The target was a bacterial acetyltransferase, a member of a class of enzymes that transfer acetyl groups to other molecules. The binder was a miniprotein of 64 residues. All structures and outcomes described here were computed, and no binding was measured experimentally.

Target sequence: MMKDLTIRPANDSDIEEIAQLFYDTVQNISNDDYSKEQINDWSSSYNNTDKWKERIDSQYFIVAEYKEQIVGFSSLAPDGYLDFMYVHKDCQRLGIARRLLEAIEKKAVLQNNHFIYSDVSITARPFFELCGYRVKKQQSRKSNNSYLTNFRMVKLLQTI

Starting binder sequence: MIEVDEDDVDFDWEAHAEELANSDSNFLEAPAEDKDGNKVVVAVFKMYDRYTGEYDYFVIIYLA

Here is the predicted structure of the unmutated complex.
């Protein structure tokens, strides 16, 4: 997997595959972390093509591609907000999230962000902690019919 | 980075956050000292909360 993995910018033709990957990844989350109702609420907007296009247009939006299949994606807003980090359910623990995060952090430095911040799921929190992100605040956010717990996490970036 | 406990540093982070609130920047660093006289850096962050529509402020203090 790692040898043939390519990180590249997303484009509009990727939207259908990105949306499906988002949906499948969220639906595969352990019910130890989130209930089925919470997972359904979280994934419910996956087919909103206009939102995906807006994010691709306004953010540094990248995909991880293996043998011409998208196996992960991530994005960074201009102010340093890390909006998305998703890896295909069958490809986890292969270093793809780390590869995506490295590209995000390089972009953040290049665009003069002093820090990265993100609202991180219970499921993703251990990965971000291993990568040097720190929880600032636990949050509970209403999503349709349920409340989702997440964590505001921050990493100070190296200055020149 | 070696982080320093906020309780070990005498500084007015609320005043620094107010300075950020009145600026176009989302980040401020200032030099300070801990109670043992070690040089530290106070970093203050302004972050947007899309759920509330307001800004949140956070501080990290680390040895210089």

The site lay mainly on target strands, which presented aromatic F115 and Y117, aliphatic V154 and L156, and basic R134, K136, K137, R141 and R152. A neighboring loop carried acidic D79. Each variant was built on the best design so far, called the template, and compared with it.

## Variant 1: M47A+Y48L

M47A+Y48L came out ahead of the starting design in the prediction. In a binder loop, M47 had reached target F115, Y117, R152 and V154, whereas alanine touched only Y117. L48 kept the backbone hydrogen bonds to target Y117 and R152, which evidently needed no tyrosine ring. Binder F58 gained contact with F115, so trimming the loop may have let its neighbors settle. Neither mutation could be credited alone, and both entered the template.

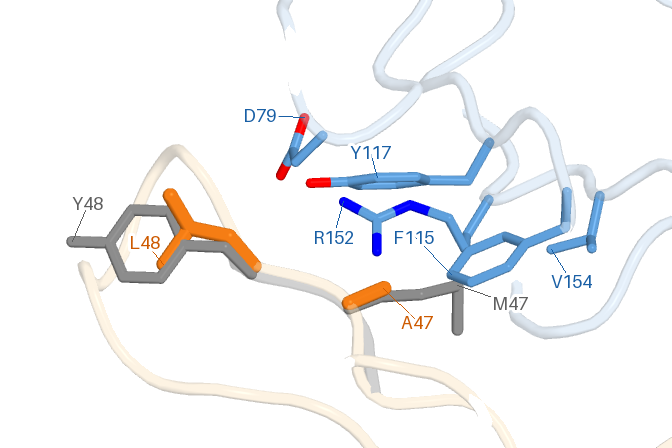
M47A+Y48L is shown with old side chains in gray, new ones in orange, and target D79, F115, Y117, R152 and V154 in blue. In every panel, a dashed line is a polar contact in that particular model; the text follows the consensus of the predictions, so the two can differ.

## Variant 2: F45Y

The prediction put F45Y behind the template. On the binder's second strand, tyrosine retained phenylalanine's contacts with target F115 and L156 and also reached V154. Its hydroxyl gained no hydrogen bond to the target, so a larger, more polar ring may have fitted this greasy patch poorly. F45 stayed.

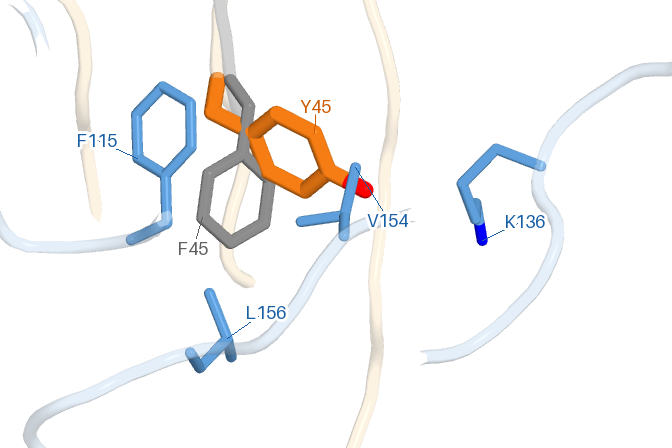
F45Y is shown with target F115, K136, V154 and L156.

## Variant 3: L48Y+F58Y

L48Y+F58Y finished about level with the template. The backbone bonds at binder position 48 persisted. On the third strand, Y58 left target F115 and hydrogen-bonded to R152. Binder Y51 gained a bond to the backbone of target K142, while N26 lost its bond to that of D79. These exchanges may have canceled, and neither mutation was kept.

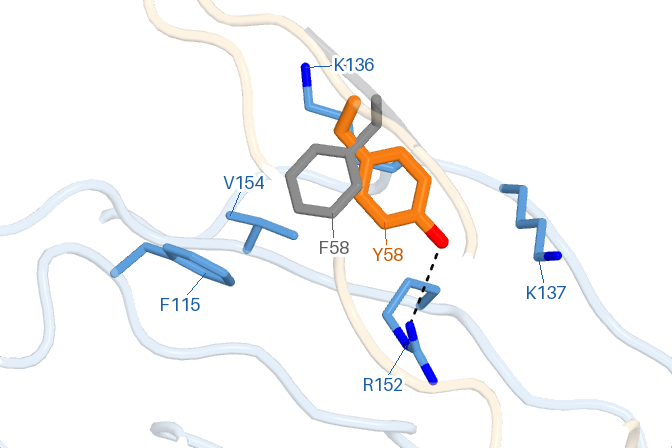
F58Y is shown with target F115, K136, K137, R152 and V154.

## Variant 4: V59N

V59N made little difference to the prediction. This third-strand residue bonded to target K136 through the backbone, which asparagine could do as well as valine. Elsewhere, binder D49 gained a salt bridge to K137 and F58 lost contact with F115. The template kept V59.

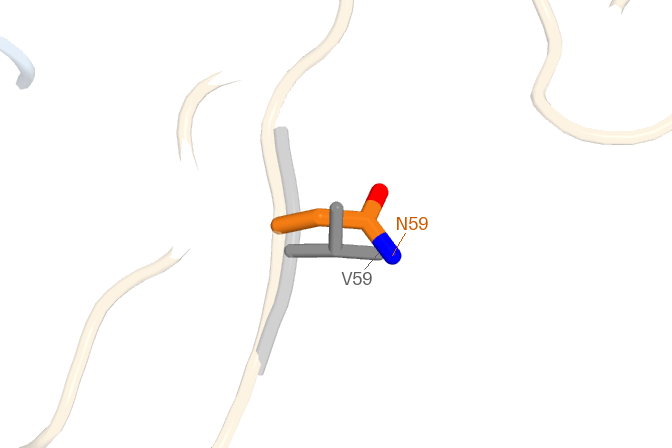
V59N is shown with no target residue near enough to be drawn.

## Variant 5: F45V

With F45V, the design came out ahead. Valine still touched target F115 but no longer reached L156. Binder I60 now lay against V154 and L156, F58 moved from F115 and V154 to R152, and F27 left L156. Valine suits a strand, and its small size probably allowed the surrounding residues to repack. V45 joined the template.

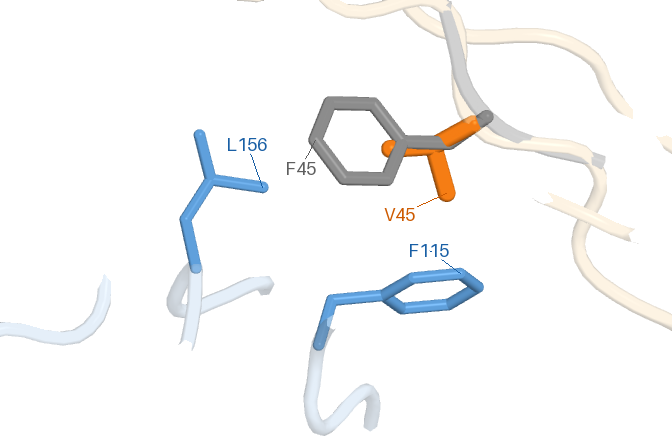
F45V is shown with target F115 and L156.

## Variant 6: V45R+Y62Q

V45R+Y62Q fell far behind in the prediction. Arginine stretched across target F115 and L156, bringing a charge to a hydrophobic patch, while glutamine on the third strand only grazed L156, which Y62 had covered. Binder F27 lost F115, I60 lost K136, and F58 traded R152 for F115. Either polar replacement could have been costly, and both were discarded.

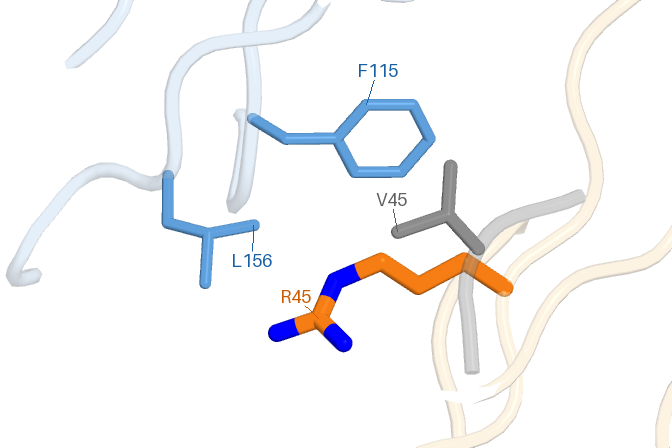
V45R is shown with target F115 and L156.

## Variant 7: K46T

The single mutation K46T came out far behind. Both lysine and threonine at this binder loop position merely brushed target F115. Binder E3 gained packing against R134, and nearby L48 lost its backbone bond to Y117. A change in loop shape was possible, but the contacts did not clearly account for so large a setback. K46 was retained.

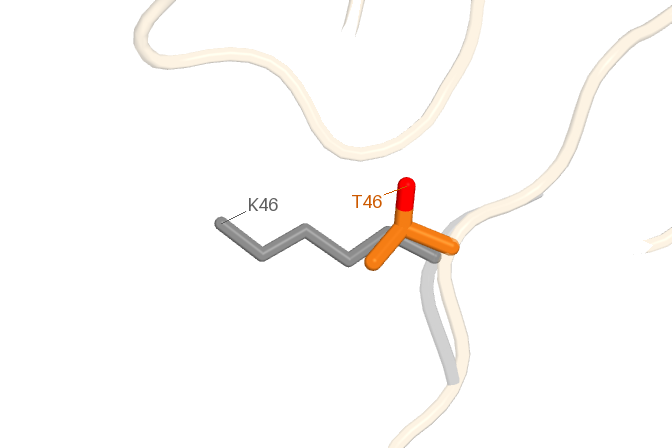
K46T is shown with no target residue within drawing range.

## Variant 8: A43V+D56K

The prediction placed A43V+D56K behind the template. On the second strand, valine rested against target L156, which alanine had hardly reached. In the binder loop, K56 lost the salt bridge that aspartate had made with target K137 and found no lasting partner. Reversing the charge near basic residues was the likelier cause, although A43V was not tested alone. Neither was kept.

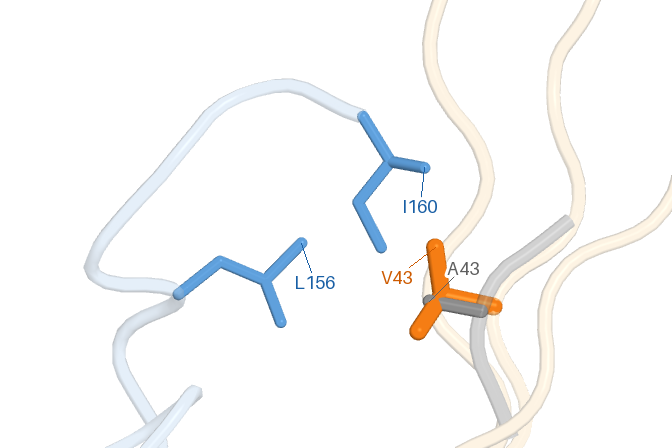
A43V is shown with target L156 and I160.

## Variant 9: H16L

H16L came out ahead of the template. The position lay in the binder's first helix, and neither histidine nor leucine made sustained contact with the target. Leucine favors helices and may have steadied the fold, but the interface contacts offered no explanation. L16 was carried forward.

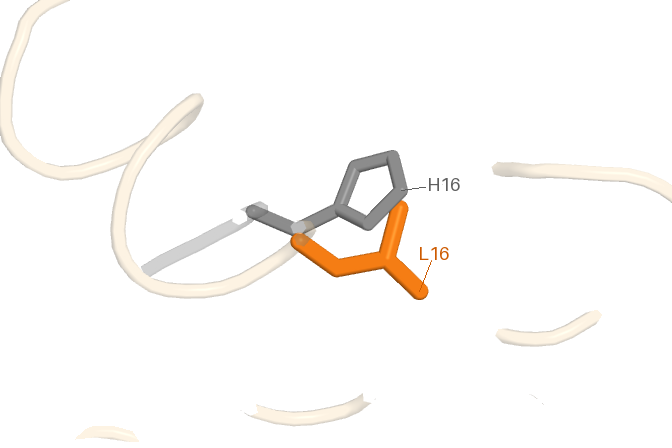
H16L is shown with no target residue close enough to appear.

## Variant 10: L48D+F58E

L48D+F58E ended behind in the prediction. D48 preserved the backbone bonds and touched target Y117, but put a negative charge beside target D79. E58 kept contact with K136 and lost the ring's packing against R152, while binder I60 lost K136. New links from binder D49 and D56 to R152, and from R50 to Y117, did not compensate. Repulsion, lost aromatic packing or both may have been responsible, and the template was unchanged.

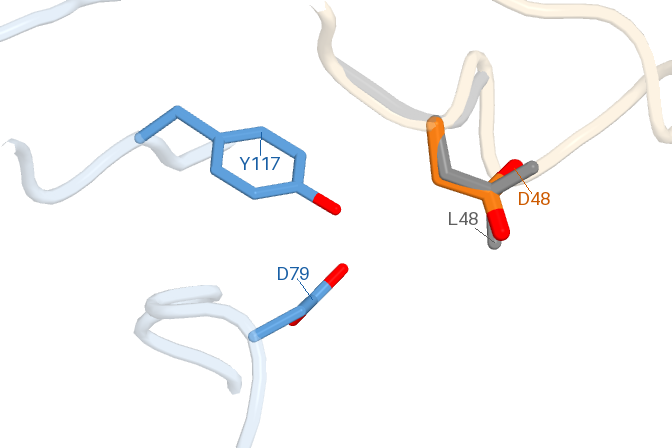
L48D is shown with target D79 and Y117.

## Variant 11: L48V

L48V came out neither ahead nor behind. Valine maintained the backbone bonds to target Y117 and R152, supporting the view that this position worked chiefly through its main chain. L48 remained.

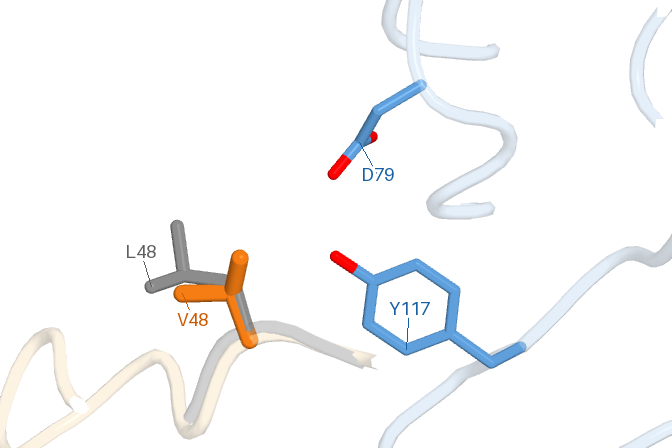
L48V is shown with target D79 and Y117.

## Variant 12: T52S

The prediction was essentially unchanged by T52S. Neither residue at this binder loop position engaged the target consistently, so removing a methyl group probably cost little. The template kept T52.

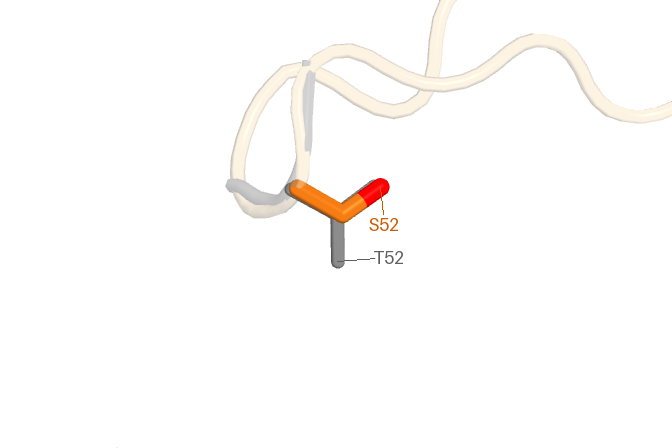
T52S is shown with no target residue nearby to draw.

## Variant 13: A47V+D49E

A47V+D49E came out behind. V47 added target F115 to its contact with Y117, and the longer E49 formed salt bridges with both R141 and R152, where aspartate had reached only R141. However, binder L48, lying between them, lost its backbone bond to Y117. The larger side chains may have displaced the loop despite their added contacts. Both were dropped.

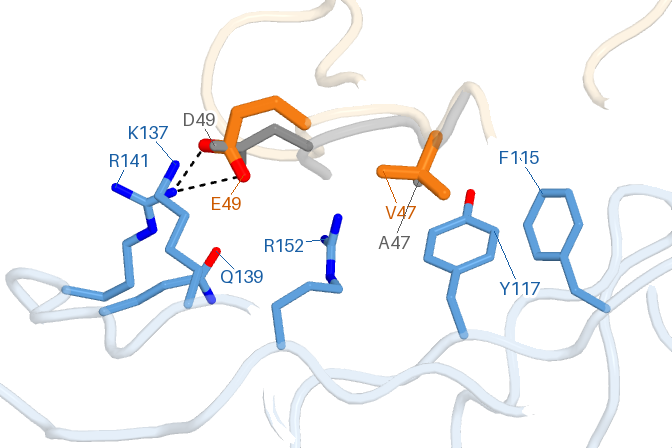
A47V+D49E is shown with target F115, Y117, K137, Q139, R141 and R152.

## Variant 14: N26K

N26K drew roughly even with the template. Lysine lay against target F115 from this binder loop, as asparagine had. Binder F27 switched from F115 to L156, and L48 again lost its backbone bond to Y117, showing that this loss did not always bring a setback. N26 stayed.

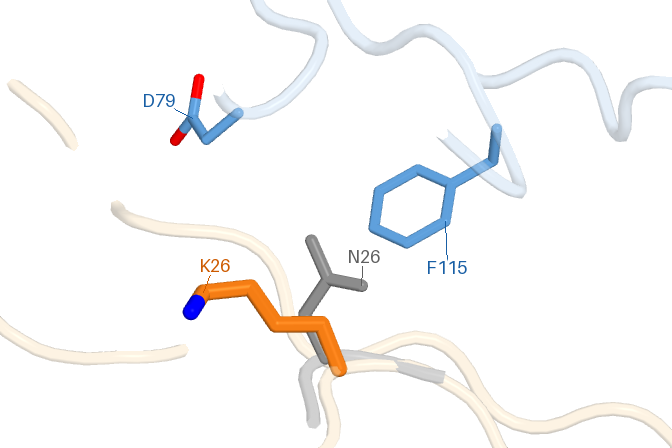
N26K is shown with target D79 and F115.

## Variant 15: V45Y+D49E

The prediction left V45Y+D49E far behind. Y45 reached target L156 as well as F115, while binder I60 lost contact with K136. E49 kept the salt bridge to R141 but approached the like charge of target D119. Both substitutions had appeared in earlier losing variants, so crowding and repulsion may each have contributed. Neither was adopted.

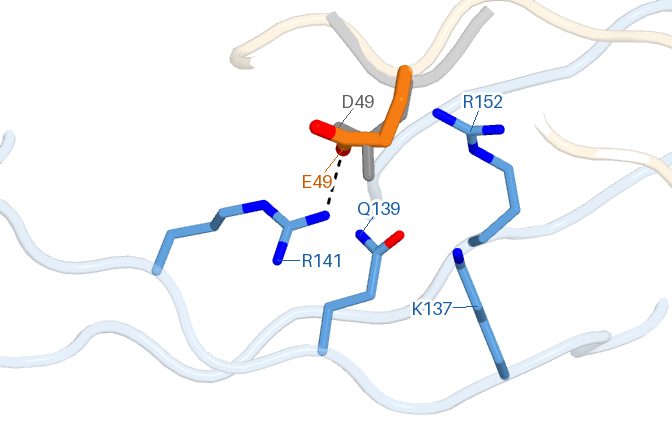
D49E is shown with target K137, Q139, R141 and R152.

## Variant 16: A47P+D56E

A47P+D56E came out ahead in the prediction. Proline touched target F115 as well as Y117. Valine had done so too in a losing variant, so any benefit from proline may have come from stiffening the loop. Glutamate kept the salt bridge to target K137 and extended to R152. Their separate contributions were unknown, and both were retained.

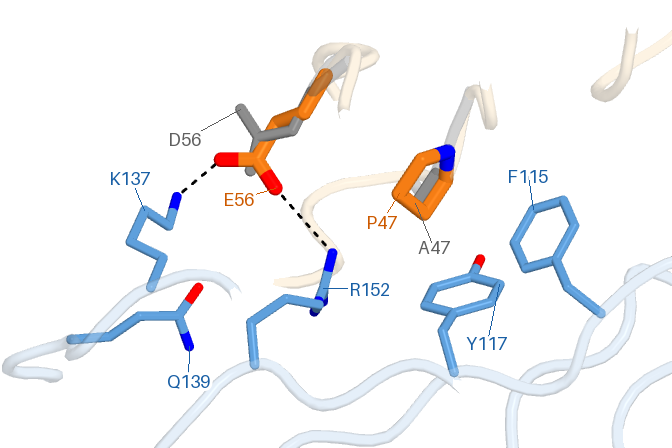
A47P+D56E is shown with target F115, Y117, K137, Q139 and R152.

## The final design

Variant 16 was the best design overall, carrying H16L+F45V+M47P+Y48L+D56E relative to the start. It came out far ahead of the starting binder, and its interface was predicted with confidence.

Final binder sequence: MIEVDEDDVDFDWEALAEELANSDSNFLEAPAEDKDGNKVVVAVVKPLDRYTGEYEYFVIIYLA

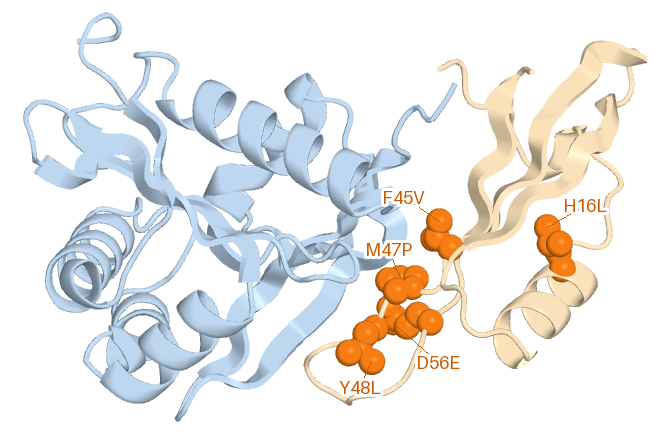
The final complex is shown with the target in pale blue, the binder in pale orange, and side chains that differ from the start as orange spheres.

## What the target wanted from a binder

The predictions favored compact nonpolar residues against target F115 and Y117: valine at binder position 45 and, in paired mutations, alanine or proline at 47. Binder F27 also covered F115, I60 and Y62 covered L156, and F58 lay against K136, K137 and R152. Position 48 supplied backbone bonds to Y117 and R152 and accepted leucine or valine. Away from the interface, leucine was preferred to histidine at 16.

The target's basic residues were matched by binder acids, with E3 facing R134, D49 facing K137 and R141, and E56 facing K137 and R152. Binder R50, in turn, paired with target D79.

The predictions argued against bulky residues at 45 and threonine at 46. Less certainly, because the mutations came in pairs, they disfavored lysine at 56, glutamate at 49, an acid at 48 near target D79, and polar replacements for the rings at 58 and 62. Fit and charge placement appeared to matter more than simply touching more of the target.